Client: The target is a bacterial protein-tyrosine-phosphatase: MKRKLLFVCLGNICRSPMAEFVMKDLAEKAGRAEDFEIESRGTSDWEHGNPIHKGTQGIFKQYEIPYSQSKASLQIRPEDFGYFDEIYALDSSNYQDLQAMSPASESHKIKMLVETGVPDPWYTGDFEETYRLVKSSCQKILDEM

The starting antibody Fv is: VH: QVQLQESGPGLVKPSETLSLTCTVSGFSVTRGEWHWVRQAPGKGLEWLGVIIYHGETDYNTPFTSRLTISVDTSKNQFSLKLSSVTAADTAVYYCARSKRRYFDHWGQGTLVTVSS VL: EIVLTQSPDFQSVTPKEKVTITCRASQSVWDHLHWYQQKPDQSPKLLIKHASTLESGIPSRFSGSGSGTDFTLTINSLEAEDAATYYCQQYIYGRATFGQGTKLEIK

The two are predicted to dock like this:
Amino acid sequence: MKRKLLFVCLGNICRSPMAEFVMKDLAEKAGRAEDFEIESRGTSDWEHGNPIHKGTQGIFKQYEIPYSQSKASLQIRPEDFGYFDEIYALDSSNYQDLQAMSPASESHKIKMLVETGVPDPWYTGDFEETYRLVKSSCQKILDEM
Amino acid sequence: QVQLQESGPGLVKPSETLSLTCTVSGFSVTRGEWHWVRQAPGKGLEWLGVIIYHGETDYNTPFTSRLTISVDTSKNQFSLKLSSVTAADTAVYYCARSKRRYFDHWGQGTLVTVSS
Amino acid sequence: EIVLTQSPDFQSVTPKEKVTITCRASQSVWDHLHWYQQKPDQSPKLLIKHASTLESGIPSRFSGSGSGTDFTLTINSLEAEDAATYYCQQYIYGRATFGQGTKLEIK
């Protein structure tokens, strides 16, 4: 009963790493870490190899969320569409890009993490907003059997 | 090889609209963030604004009422319109690309003079 | 708005000297501070990205340091061709700003 979850934003430094480690933390605290395999990617190579954004790291420190300091930005690969069971886009632009990149047979796996999208804190500066939206959606994913 | 090239009139009358186009080659305009930066004679660089993927824009505060940046994906171009110009808008105008960090490619710049 | 203040505005320098230019941000920009060289009648050219990473093709006499609000560009053993205006730049939160520039001239 292992669910393979992938979170995807543009750069894989702000939103999707936040979703990845928030979801891991929620699963661990619920005693369900073995039920999930959780990763994150970007739709672009813009930040390739760069670490998690300092603003997102600040959220992890503030809310005591463990994260890998070696996590680096990685663009979604063709094999990722087949490997993951559920692929969560952080906004409608990410959703459209993922649909264009996906093999037709895997397109059904792509979903919006938040119906209205998660605003990109790279532009807004509001990492608290990102956390609230991401945590709420990840809790819903955890609560679904 | 990515190249950016500004084009447009070098002379604009006061109160009219300054209009420039940046032609992008070697890279898709849909995959970058596209900026306008200007430099008045003898002065420093002044960031004007950006258009990012899917057409969202952000403008430097003094220009929010006069500036429009747009993209034409069919021509692989992005454009600047600055309305109601005065002599203070005389500058070299550069187009530039970023990927959320620094400007890794610049046009060669075009001088626009605002004069009667 | 994040204001970048450079120092000095102008410096007359002798070849082979060590030159230091500073940039101070009005709030933390972490390491998202970049340096450009602009020669007369030319476009700006990227020198240093992310405070300290040298851009490909830039001579090793250029270096950068700093984080948060205080940043430094250093030119070790100045060459005559380094006479130019230097700008720091940040682009976080969707809005870019430049420092006012530092002009270096050769004595």

Consultant: All structures and binding outcomes here are computed predictions, not experimental measurements.

Client: The first trial is HC R100S, numbering the heavy (HC) and light (LC) chains sequentially. HC Arg100 lies against target Leu10, Trp46, Trp122 and Tyr123, with a salt bridge to Asp120 and a hydrogen bond to Tyr123, but sits near the like-charged Arg15. Does serine make the binder stick better?

Consultant: No, predicted binding is far worse. No reliable complex emerges, probably because serine is too short to reach those partners.

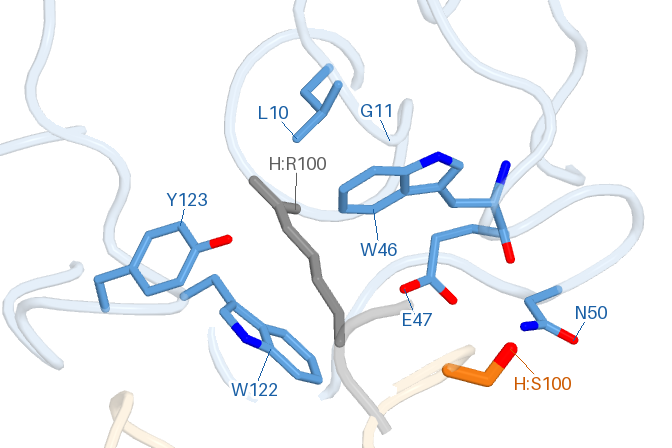
HC R100S overlaid on the reference pose, with the old side chain gray, the new one orange, and target residues including Trp46 and Tyr123 blue. The close-ups each come from a single predicted structure, whose polar contacts are dashed; the discussion ignores those that don't recur across predictions.

Client: How does HC R100N, replacing the same arginine, affect complex formation?

Consultant: It is predicted to be strongly disfavored, with no dependable placement. Asparagine can hydrogen-bond, but likely fills too little of this space.

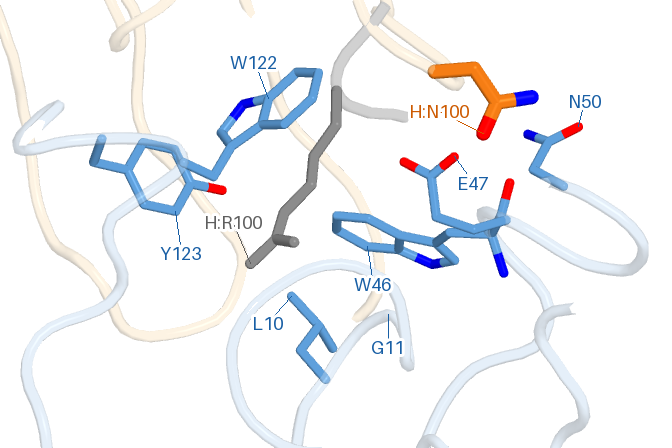
HC R100N on the reference pose, near target Leu10, Trp46 and Trp122.

Client: HC Arg101 forms a salt bridge with target Glu47. True or false: HC R101Q favors binding.

Consultant: False; expected binding falls sharply, and the binder's position becomes uncertain. Glutamine is long and polar but neutral, which suggests the charge matters.

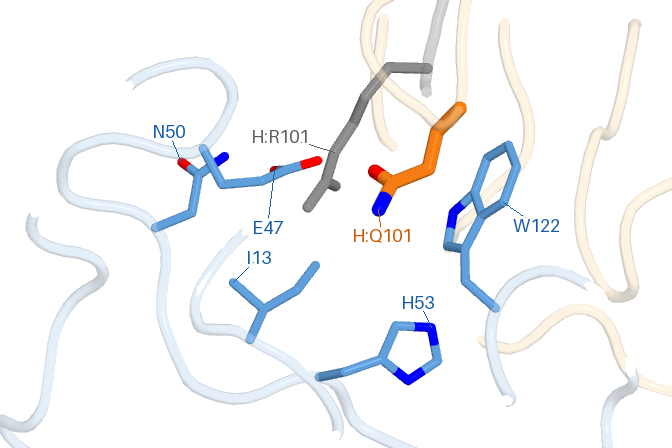
HC R101Q with target Glu47, Asn50 and Trp122.

Client: HC Lys99 rests against target Trp46. What's the verdict on HC K99G?

Consultant: Unfavorable: much weaker predicted binding, with no settled arrangement. Glycine removes the carbon chain that covers the ring and may also loosen the CDR-H3 loop.

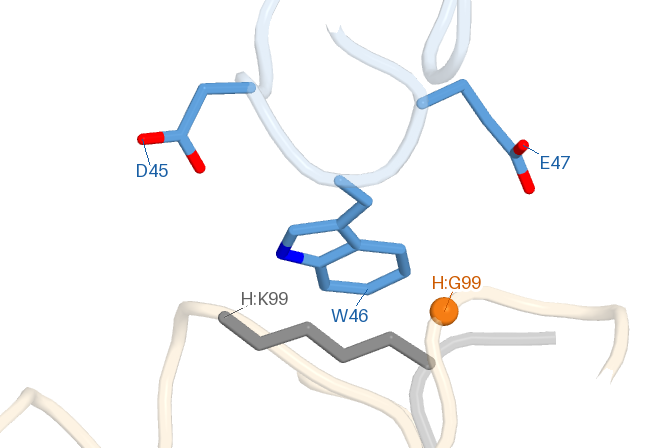
HC K99G with target Asp45, Trp46 and Glu47.

Client: Could HC R100Y, replacing the arginine paired with target Asp120, boost affinity?

Consultant: No, on this reference it is predicted to reduce binding greatly. There is no trustworthy structure to explain why; perhaps the ring cannot make up for the salt bridge in these surroundings.

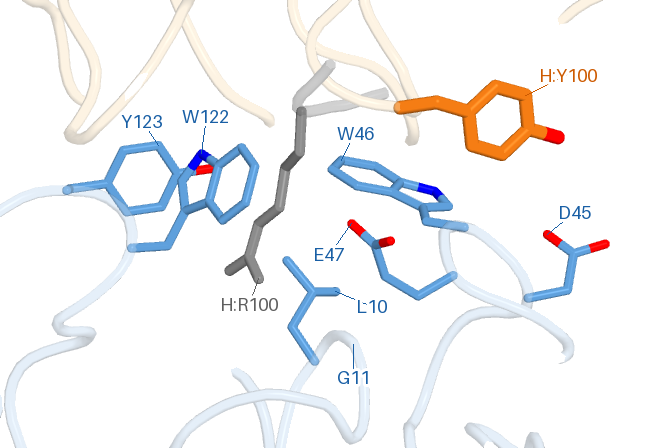
HC R100Y on the reference pose, near target Trp46, Trp122 and Tyr123.

Client: LC Trp30, in CDR-L1, leans on target His53 and Lys54. Does LC W30T improve the hold?

Consultant: No, modelled binding is much worse, and no clear binding mode remains. Threonine probably cannot replace the broad indole surface.

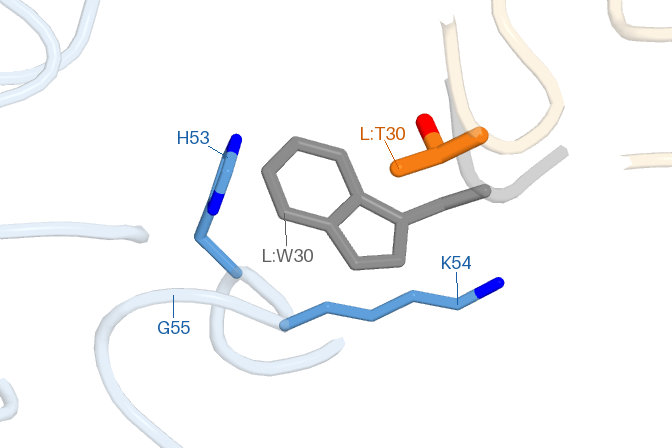
LC W30T with target His53, Lys54 and Gly55.

Client: HC Ile52, in CDR-H2, touches target Tyr123. Predict the effect of HC I52F on complex formation.

Consultant: It is predicted to be heavily disfavored, with no convincing fit. Both side chains are hydrophobic, so size or shape is the likely problem.

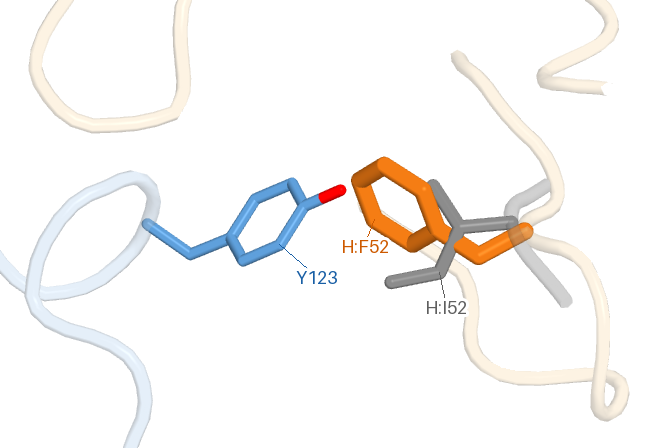
HC I52F on the reference pose, beside target Tyr123.

Client: HC Glu33, in CDR-H1, contacts target Trp46 and Tyr123 and hydrogen-bonds to the latter. True or false: HC E33Y favors binding.

Consultant: False; computed binding is far poorer, and the interface is left undefined. Tyrosine may crowd the target's rings while giving up the carboxylate's hydrogen bond.

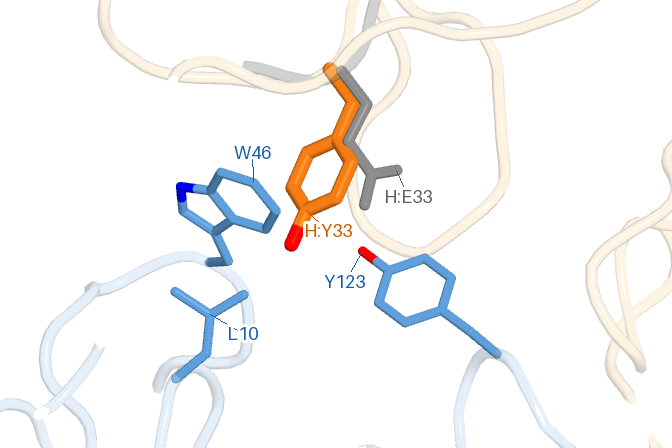
HC E33Y on the reference pose, near target Leu10, Trp46 and Tyr123.

Client: What's the verdict on HC K99Y, at the lysine beside target Trp46?

Consultant: Unfavorable: predicted binding is much weaker, without a credible complex. Since glycine also loses, this site may need lysine's flexible reach or its charge.

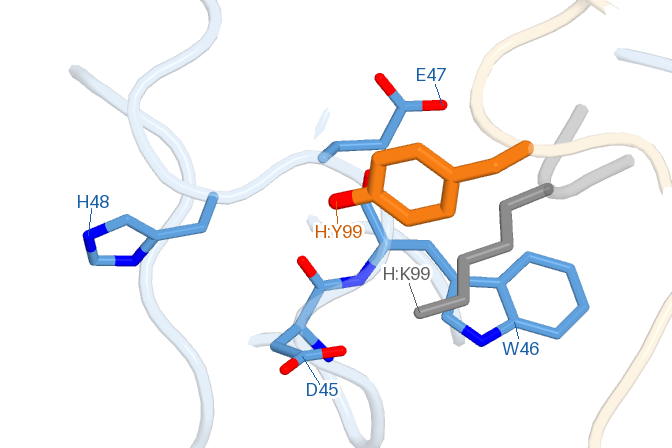
HC K99Y on the reference pose, near target Asp45, Trp46 and Glu47.

Client: Could HC R100L strengthen binding, given the arginine's contacts with target Leu10 and three aromatic residues?

Consultant: No, a large loss is expected, and the binder has no assured position. Leucine offers no polar group to target Asp120, so hydrophobicity alone seems insufficient.

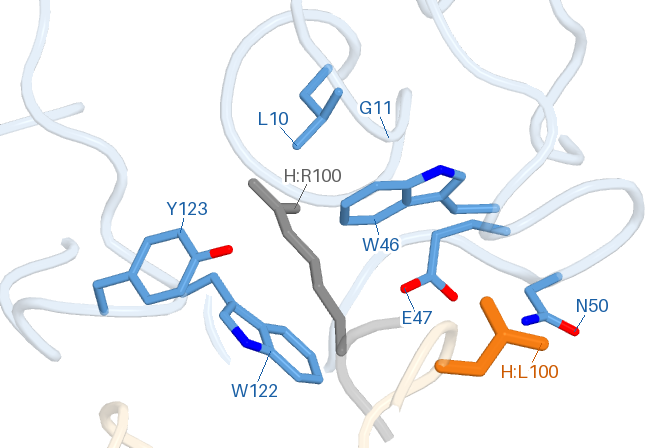
HC R100L on the reference pose, near target Leu10, Trp46 and Trp122.

Client: HC Glu33 hydrogen-bonds to target Tyr123, while LC Tyr93, in CDR-L3, touches target Gly125 and shares a backbone hydrogen bond with Trp122. Does HC E33W + LC Y93F make the binder stick better?

Consultant: No, predicted binding is far worse, with no reliable geometry. The earlier HC E33Y result makes tryptophan the suspect, but this trial cannot separate the substitutions.

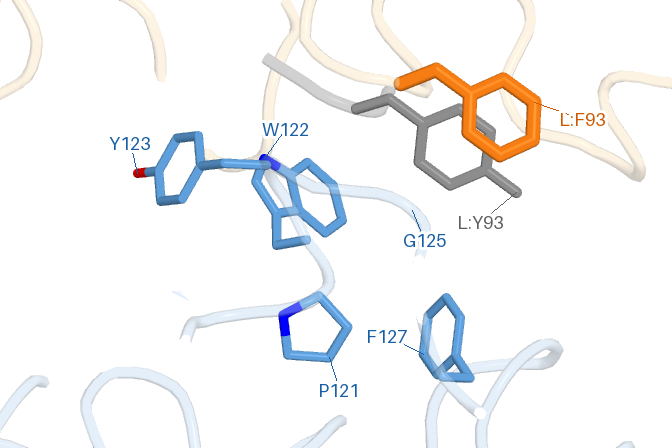
LC Y93F on the reference pose, near target Trp122, Tyr123 and Gly125.

Client: HC His54, in CDR-H2, touches and hydrogen-bonds to target Ser93. What does HC H54N do to complex formation?

Consultant: It is predicted to be favored, and this variant becomes the reference. HC Asn54 has no lasting target contact, but neighboring HC Tyr53 gains hydrogen bonds to target Arg15, Asp91 and Asp120. The smaller residue may let that tyrosine settle into the charged cluster.

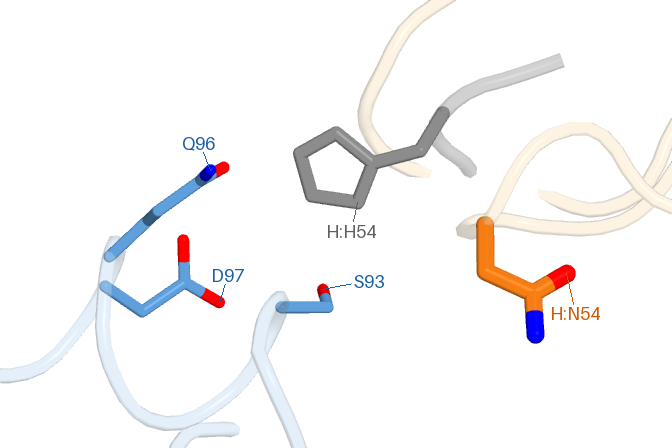
HC H54N with target Ser93, Gln96 and Asp97.

Client: HC Asp58, also in CDR-H2, has no consistent contact with the target. True or false: HC D58I favors binding over the new reference.

Consultant: True; the predicted gain is large, and the substitution is carried forward. HC Ile58 lies against target Tyr123. A hydrophobic side chain probably suits that ring better than a carboxylate, which is costly to strip of water.

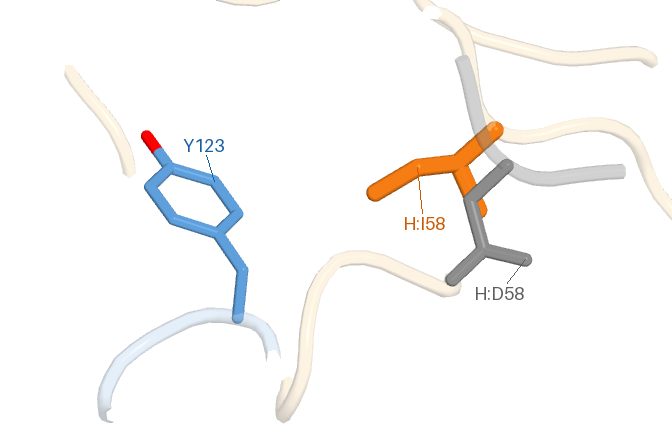
HC D58I beside target Tyr123.

Client: HC Arg100 now forms salt bridges with target Glu47 and Asp120 amid the same hydrophobic neighbors, and LC Tyr91, in CDR-L3, touches target Trp122. What's the verdict on HC R100Y + LC Y91L?

Consultant: Favorable: stronger predicted binding, so both join the reference. HC Tyr100 nestles among target Leu10, Trp46, Glu47, Trp122 and Tyr123 and hydrogen-bonds to Asp120. LC Leu91 makes no persistent contact, but LC His32 and HC Arg101 now meet target Trp122, and that arginine also presses against target Glu47. HC Glu33 loses its packing against target Tyr123, and LC Tyr93 its backbone bond to target Trp122.

HC R100Y alone fares badly on the starting design, so context matters. The smaller LC Leu91 may make room, but HC Asn54 and Ile58 are also present now, and neither new substitution can take sole credit.

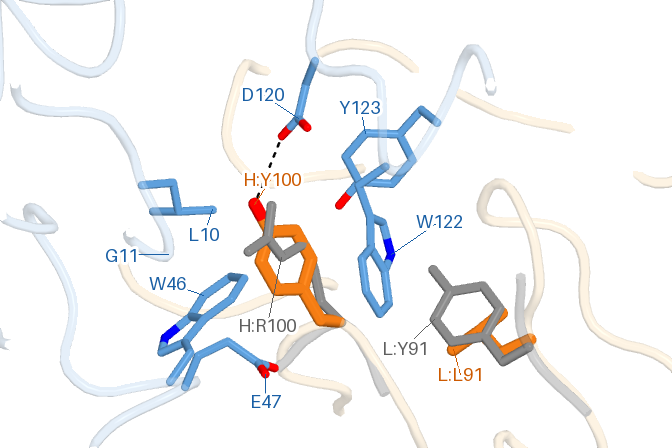
HC R100Y + LC Y91L with target Trp46, Glu47, Asp120 and Trp122.

Client: HC Arg101 now touches target Trp122 as well as pairing with Glu47. Could HC R101G boost affinity?

Consultant: No, expected binding drops steeply, leaving no well-defined complex. Glycine offers neither charge nor packing surface, and together with the glutamine result this points to a need for the salt bridge.

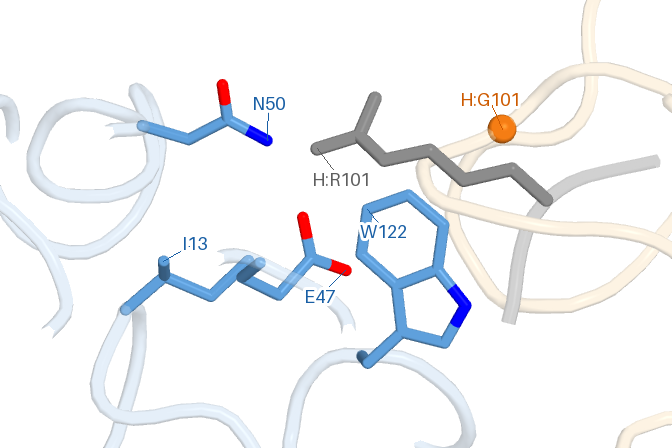
HC R101G with target Ile13, Glu47 and Trp122.

Client: HC Tyr53 contacts target Leu10, Ser93 and Tyr123 and hydrogen-bonds to Arg15, Asp91 and Asp120. Does HC Y53K improve the hold?

Consultant: No, modelled binding is worse. HC Lys53 still touches target Leu10 and forms a salt bridge with Asp97, which apparently does not repay the loss of the ring and its hydrogen bonds.

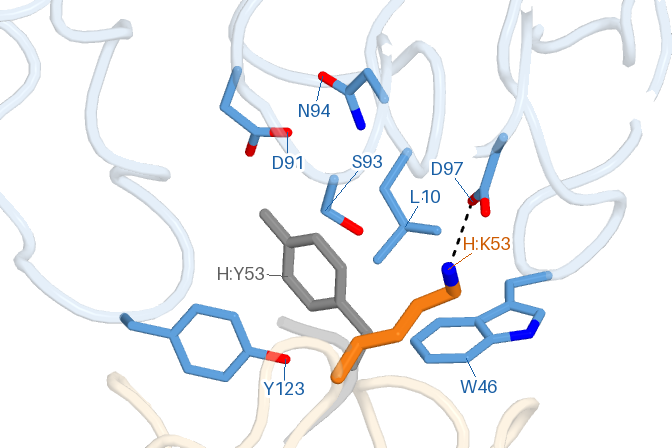
HC Y53K with target Leu10, Asp91, Ser93 and Asp97.

Client: HC Gly32, in CDR-H1, only grazes target Trp46. Predict the effect of HC G32Y on complex formation.

Consultant: It is predicted to be disfavored, so the reference stands. HC Tyr32 rests on target Trp46, and HC Glu33 regains its packing against target Tyr123. These added contacts do not explain the loss; the loop may need glycine's backbone freedom.

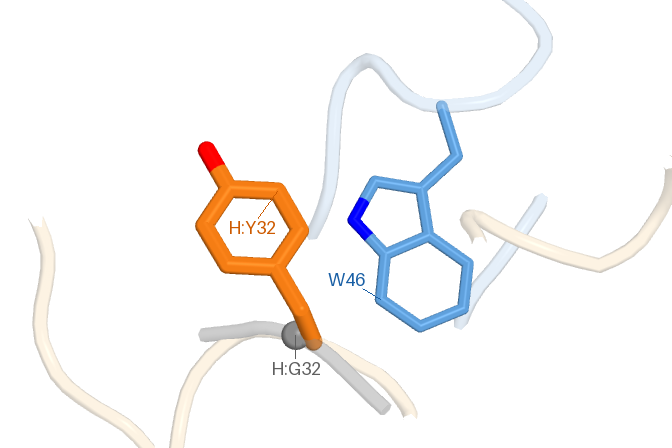
HC G32Y beside target Trp46.

Client: Which design ranks best overall?

Consultant: The one carrying HC H54N + HC D58I + HC R100Y + LC Y91L. It is predicted to bind far better than the start, with a confidently modelled interface. Its sequence is: VH: QVQLQESGPGLVKPSETLSLTCTVSGFSVTRGEWHWVRQAPGKGLEWLGVIIYNGETIYNTPFTSRLTISVDTSKNQFSLKLSSVTAADTAVYYCARSKYRYFDHWGQGTLVTVSS VL: EIVLTQSPDFQSVTPKEKVTITCRASQSVWDHLHWYQQKPDQSPKLLIKHASTLESGIPSRFSGSGSGTDFTLTINSLEAEDAATYYCQQLIYGRATFGQGTKLEIK

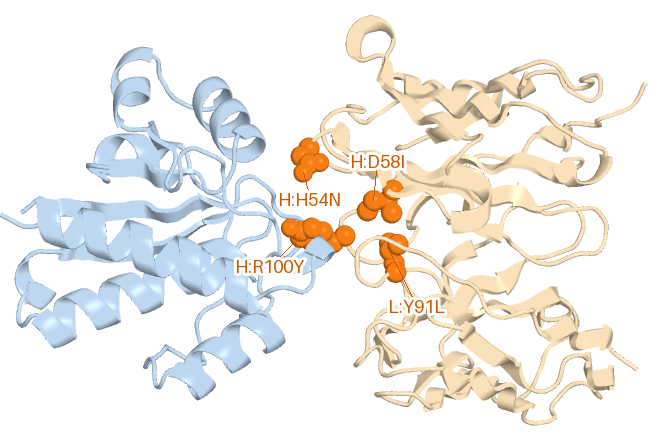
The whole final complex, with the target pale blue, the binder pale orange and the side chains that differ from the start as orange spheres.

Client: What does this target want from a binder?

Consultant: The predictions favor covering target Leu10, Trp46, Trp122 and Tyr123 while supplying partners for the charged residues nearby. Tyrosines at HC 53 and HC 100 do both, packing with their rings and hydrogen-bonding to target Asp120. HC Tyr100 is favored only in the design that also has LC Leu91, HC Asn54 and HC Ile58; on the starting design, arginine beats every replacement tried.

Around that center, the predictions favor a positive HC Arg101 for target Glu47, a long HC Lys99 against target Trp46, and a hydrogen-bonding HC Glu33 and aliphatic HC Ile52 at target Tyr123. LC His32 and Tyr93 cover the target's Trp122, Tyr123 and Gly125. Asparagine is preferred over histidine at HC 54, isoleucine over aspartate at HC 58, and tryptophan over threonine at LC 30, although none is among the final design's main contacts.

They argue against aromatic bulk at HC 32, 33, 52 or 99, trading HC Tyr53 for lysine, and shortening HC 99, 100 or 101 to a smaller neutral residue.